# Substitutions in a minibinder against the thioesterase PaaI

The target was hydroxyphenylacetyl-CoA thioesterase PaaI from Actinomycetes.

Target sequence: MVPQATDAGAGPPETTSRSLGIELLEHGEGTAELRMTVTPAMVNGHKIAHGGCLFRFADTAFACACNSRGPVTVAAAADIDFIAPAYEGDVLVAVARERTRFGRSGIYDVSVRRGDEAIAEFRGRSRSVRSTKTKESR

Starting binder sequence: SDDRERASLQVNFIDENGELVTFTLYASADSGGNIRADAVPGPFDPERFRNRPEFDPSEFSRDFLRSVVEEFVDWFRRFRRFFN

Backbone model:
Amino acid sequence: MVPQATDAGAGPPETTSRSLGIELLEHGEGTAELRMTVTPAMVNGHKIAHGGCLFRFADTAFACACNSRGPVTVAAAADIDFIAPAYEGDVLVAVARERTRFGRSGIYDVSVRRGDEAIAEFRGRSRSVRSTKTKESR
Amino acid sequence: SDDRERASLQVNFIDENGELVTFTLYASADSGGNIRADAVPGPFDPERFRNRPEFDPSEFSRDFLRSVVEEFVDWFRRFRRFFN
Repeated sequence: MVPQATDAGAGPPETTSRSLGIELLEHGEGTAELRMTVTPAMVNGHKIAHGGCLFRFADTAFACACNSRGPVTVAAAADIDFIAPAYEGDVLVAVARERTRFGRSGIYDVSVRRGDEAIAEFRGRSRSVRSTKTKESR
Repeated sequence: SDDRERASLQVNFIDENGELVTFTLYASADSGGNIRADAVPGPFDPERFRNRPEFDPSEFSRDFLRSVVEEFVDWFRRFRRFFN
């Protein structure tokens, strides 16, 4: 099995994104832009999107951005700020951008927005996996 | 050290009273591959990986926060599987 951030490999995260209706709009070196509509399955009784759905959306954008560099890249630390609620029917856009890289590590910011309104801000800390793995990966 | 052995997520949000709430989720795996996860009030503290208190995630909001905790555990579980 390929140890990718998505089940579909290093390219667009289509397999993982299909379960949440996540669409990849654009990607480049260290960048990704995704879209997701908040469905009834994603909200609580007040029609507010679950935080877990927003986290997964931001993480998906992060994974697309950091894996655009080629080597398999994983995250071991992140933070997320939930700025405003998202409601059923909202169209959300996540934009991930690399802030810096150092050695095998990187820092990426993801902004989740409804139009011009910030919904969540996410920072992920990535680390590329060494191309030559030892036995500890079995 | 091996980055796949530990993960953290700091969560900030404004609660129903307009107050900023911060908590940090910590996950780690022991030598047998067992995953432990805790939610701790306050910002990230690397010492928590060494002296982890146990928290029941249900002590936080049943709606928003519980969903974040569940996704964080799934996130760490997926991360571990890619490297084991």

All structures and outcomes here were computed, not measured, by predicting each complex and assessing its interface.

## Design 1: L9→W + F79→I

The binder substitutions L9→W + F79→I gave a poorer predicted binder, leaving the starting design as the incumbent, the best so far and the basis for the next design. L9, on the first strand, had rested against target F55, A78 and D79, while helix residue F79 covered target V74, A75 and A76. The new complex could not be placed reliably, so crowding by tryptophan is only a possibility.

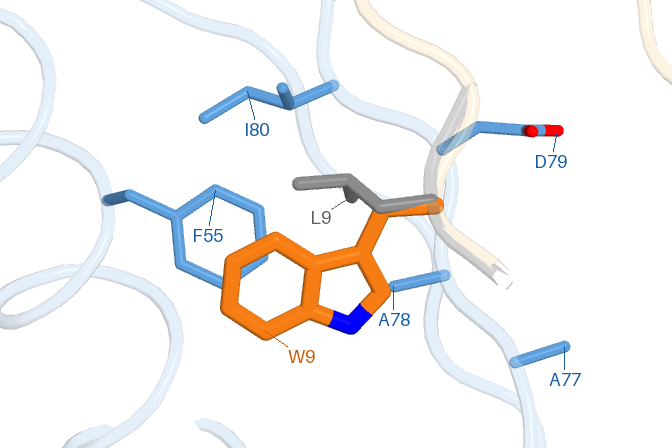
L9→W near target F55, A78 and D79, with the old side chain gray, the new one orange and target residues blue. Here and below, any dashes link polar atoms that lie close in one sampled model; only those that persist from model to model count as bonds in the text.

## Design 2: L9→K + Q10→S + F82→E

With L9→K + Q10→S + F82→E, predicted binding was poorer and the binder's position uncertain. Q10 had made backbone hydrogen bonds with target A78 and I80, whereas the binder's F82 had no consistent partner. Burying lysine's charge beside target F55 could be costly, though that substitution was not tested alone.

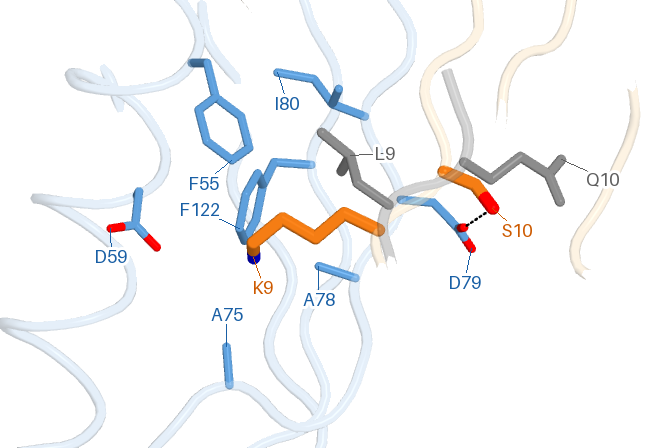
L9→K and Q10→S near target F55, D59, A78, D79 and I80.

## Design 3: S8→H + R36→S + R48→D

S8→H + R36→S + R48→D made a better predicted binder, which became the incumbent. H8 kept serine's backbone hydrogen bonds to target A76 and A78 and added contact with A77. Binder positions 36 and 48 had no lasting target contact before or after. The histidine ring may have reinforced the strand pairing, but the gain belongs to all three together.

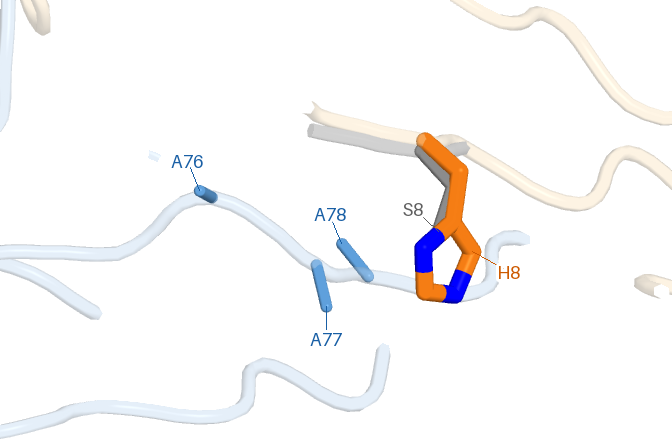
S8→H beside target A76, A77 and A78.

## Design 4: Q10→S + F72→L

A far poorer predicted binder came from Q10→S + F72→L. S10 preserved the backbone pairing and even added a hydrogen bond to target D79. On the helix, L72 lost the light contact that F72 had made with target F55, and the binder moved. Phenylalanine may have helped brace the helix; in any case, an extra hydrogen bond did not ensure improvement.

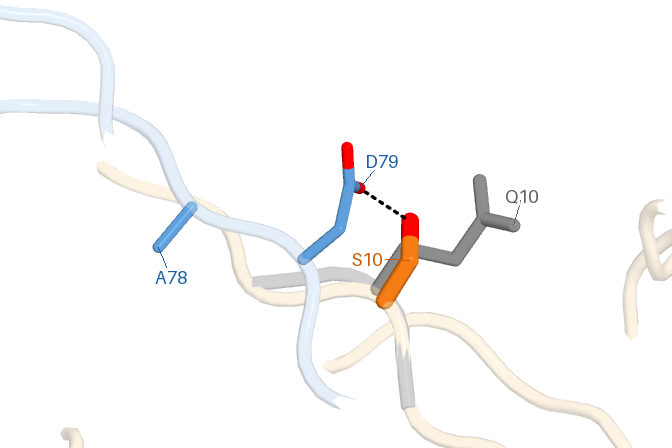
Q10→S beside target A78 and D79.

## Design 5: H8→Y + L9→F

H8→Y + L9→F produced a much poorer predicted binder. H8 and L9 had lain along target A76 through I80, with leucine also reaching target F55. Two larger rings might have obstructed this close strand pairing, but no dependable arrangement emerged to show it.

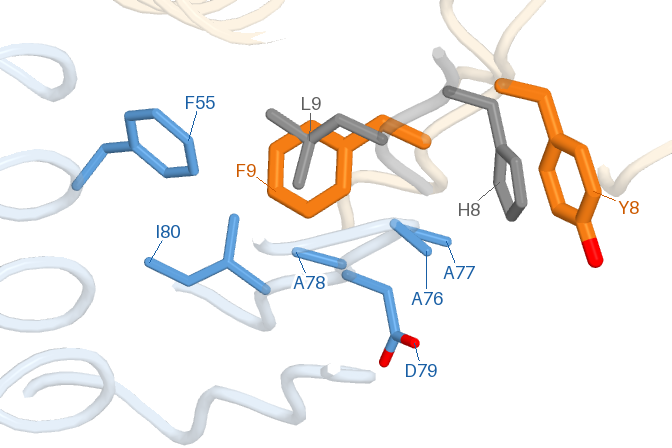
H8→Y and L9→F near target F55 and A76 through I80.

## Design 6: V11→F + F64→N + F83→L

The design carrying V11→F + F64→N + F83→L was a poorer predicted binder. F11 retained valine's partners, target I80 and F82. However, F64 had nestled against target H50, G51 and F82, whereas N64 only grazed A49, H50 and G51. L83 kept target V129 but lost V74, and in the shifted complex L9 lost target I80. Reduced nonpolar coverage plausibly contributed.

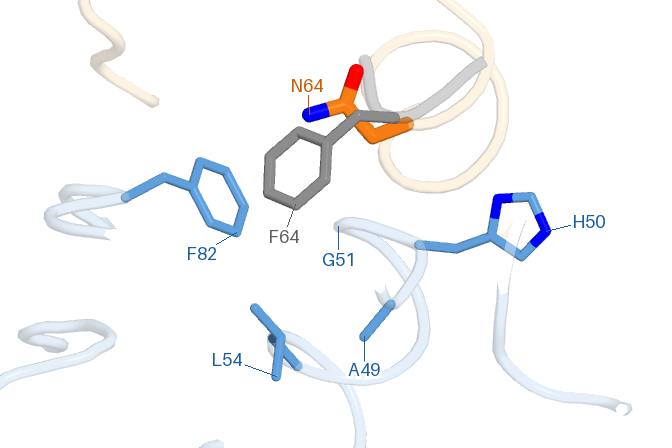
F64→N near target A49, H50, G51 and F82.

## Design 7: F64→Y + E71→R

F64→Y + E71→R yielded a poorer predicted binder. Y64 kept target H50, G51 and F82 as neighbors. R71 still lay against target G52 and F55 but lacked glutamate's salt bridge to R56, making charge reversal a likely cost. The binder also moved, and its A7 and W75 lost contact with target A76.

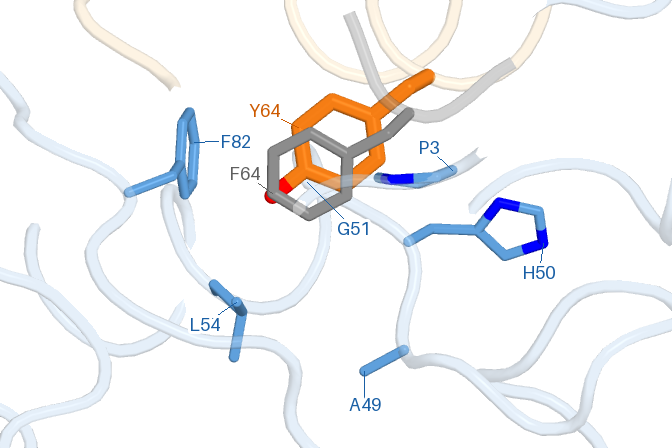
F64→Y near target H50, G51, L54 and F82.

## Design 8: L9→F + I14→V + S67→N

Predicted binding was far poorer after L9→F + I14→V + S67→N, and the complex was too uncertain to interpret. I14 had only brushed target F82, while S67 had touched target H50 and hydrogen-bonded to the backbone of G51 and G52. Enlarging both L9 and S67 may have crowded two snug sites.

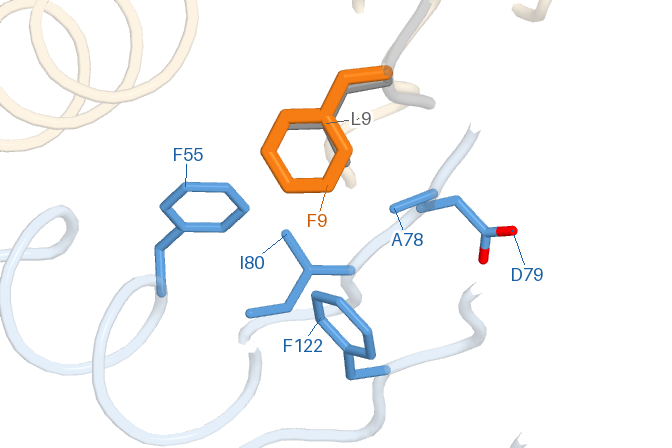
L9→F near target F55, A78, I80 and F122.

## Design 9: L9→I + D63→Y

L9→I + D63→Y resulted in a far poorer predicted binder. I9 held target F55 and A78 but lost D79 and I80, and Y63 gave up aspartate's faint contacts with target N44 and H50. As the binder shifted, A7 lost target A76 and S67 lost target H50. Isoleucine matches leucine in size but branches nearer the backbone, so shape may have mattered.

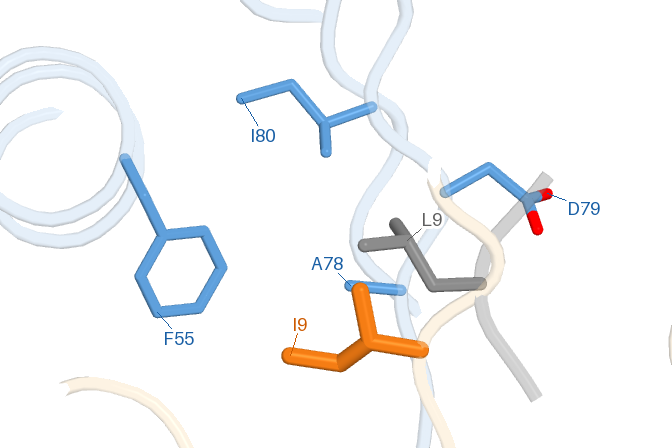
L9→I beside target F55, A78, D79 and I80.

## Design 10: A7→G + E71→K

A7→G + E71→K was a poorer predicted binder than the incumbent. Without alanine's methyl group, G7 scarcely reached target A76. K71 stayed against target G52 and F55 but put a positive charge near R56, where glutamate had formed a salt bridge. Together with design 7, this suggested a preference for negative charge at position 71.

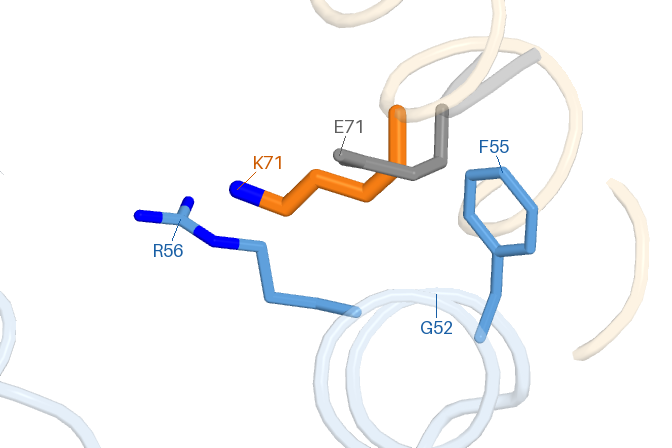
E71→K beside target G52, F55 and R56.

## Design 11: L9→F + S67→Q + F83→L

Combining L9→F + S67→Q + F83→L gave a much poorer predicted binder. F9 lost target D79 and I80, L83 lost target V74, and Q67 touched target H50 without serine's hydrogen bonds to G51 and G52. The binder settled differently, separating W75 from target A77. Glutamine was perhaps too long to stand in for serine.

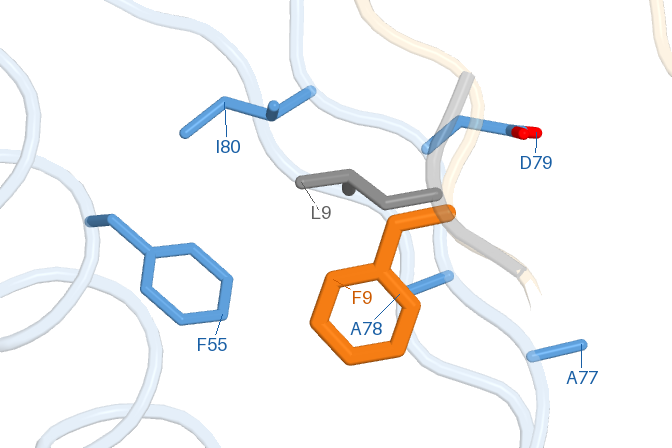
L9→F near target F55 and A77 through I80.

## Design 12: H8→A + S67→N

H8→A + S67→N left a far poorer predicted binder. A8 lost the contact with target A77 and the backbone bond to A76. N67 still hydrogen-bonded to target G52, but no longer to G51. With the binder displaced, A7 lost target A76 and W75 lost target A76 and A77, suggesting that both strand and helix had loosened.

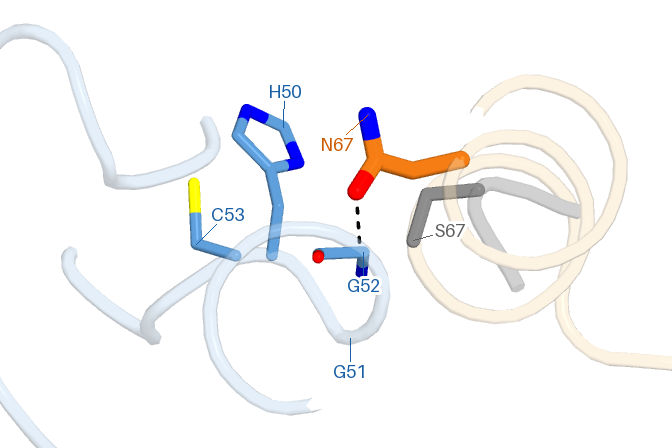
S67→N beside target H50, G51, G52 and C53.

## Design 13: D38→R + D74→G

D38→R + D74→G gave a better predicted binder and was carried forward in the new incumbent. Neither position, on the third strand and helix respectively, consistently touched the target before or after. Removing two acidic side chains and adding a basic one may have helped electrostatically, but the contacts did not explain the gain.

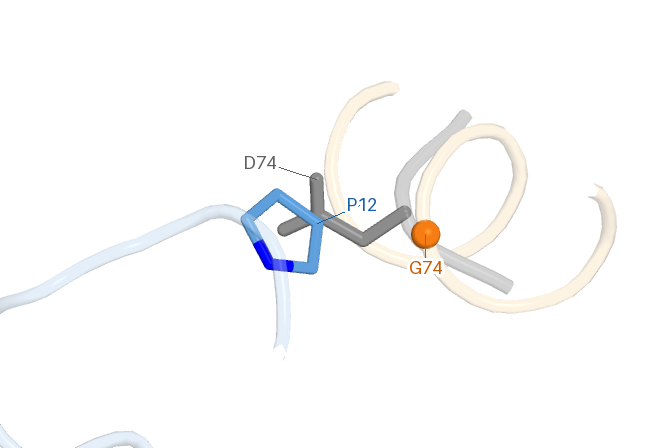
D74→G with target P12.

## Design 14: N12→T + E70→K

N12→T + E70→K made a comparable predicted binder, and the incumbent stayed. T12 reproduced asparagine's backbone bonds to target I80 and F82 and its hydrogen bond to D81, consistent with either small polar residue sufficing. Binder position 70, unlike its neighbor E71, had no regular partner with either charge.

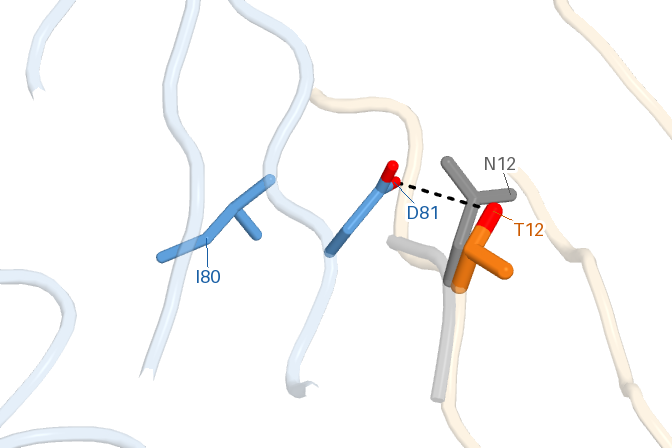
N12→T beside target I80 and D81.

## Design 15: A7→S + H8→Y + V73→T

The outcome of A7→S + H8→Y + V73→T was a poorer predicted binder. S7 exchanged nonpolar contact with target A76 for a hydrogen bond to its backbone. Y8 gained a hydrogen bond to target R125 but lost its backbone bond to A76, while position 73 remained unengaged. Binder F83 reached target R127, and W75 lost target A76. The additions apparently did not offset the disturbed strand pairing.

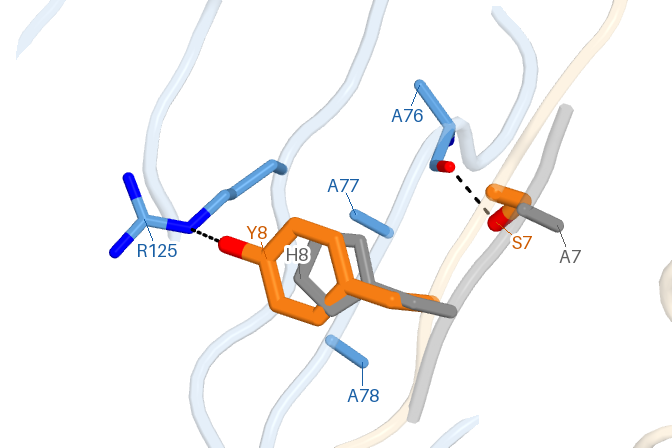
H8→Y and A7→S near target A76, A77, A78 and R125.

## Design 16: F55→P + V69→M

With F55→P + V69→M, the design was a better predicted binder and replaced the incumbent. Neither the binder's loop position 55 nor its helix position 69 engaged the target steadily in either form, and F64 actually lost target H50 and L54. The contacts offered no explanation, though an effect on the binder's own fold is conceivable.

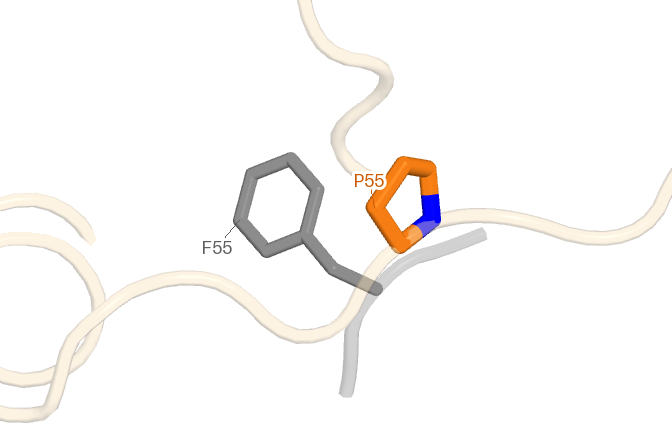
Binder F55→P, with the old binder overlaid on the new pose and no target residue near enough to draw.

## The final design

Design 16 was the best overall and a far better predicted binder than the start, with a confidently modelled interface. It carried S8→H + R36→S + D38→R + R48→D + F55→P + V69→M + D74→G.

Final binder sequence: SDDRERAHLQVNFIDENGELVTFTLYASADSGGNISARAVPGPFDPEDFRNRPEPDPSEFSRDFLRSVMEEFVGWFRRFRRFFN

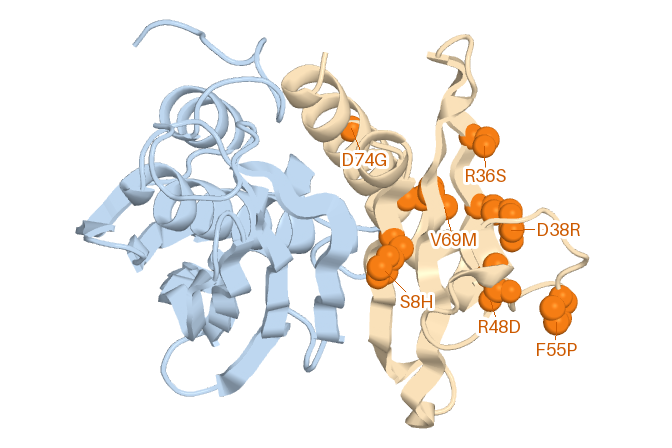
The final complex, with the target pale blue, the binder pale orange and side chains differing from the start as orange spheres.

## What this target wants from a binder

The predictions favored a binder strand whose positions 8, 10 and 12 paired with the backbone of target A76, A78, I80 and F82. Histidine suited position 8, leucine position 9, and asparagine or threonine position 12, while nonpolar V11 and F13 covered target F82.

On the helix, they favored small, polar S67 against target G51 and G52, and acidic E71 opposite target R56. In the final model, W75 lay across target F55 and A75 through A78 and hydrogen-bonded to D59, which also formed a salt bridge with binder R78. Binder F64 and V68 met target F82, and the binder's aromatic F79, F82 and F83 gathered around target V74.

The predictions disfavored designs that replaced L9, lengthened S67, made position 71 positive or trimmed the helix's phenylalanines. Because substitutions always came in groups, these preferences remain inferences. Among the retained substitutions only H8 steadily touched the target, so the favored pattern was to preserve the interface core and vary its surroundings.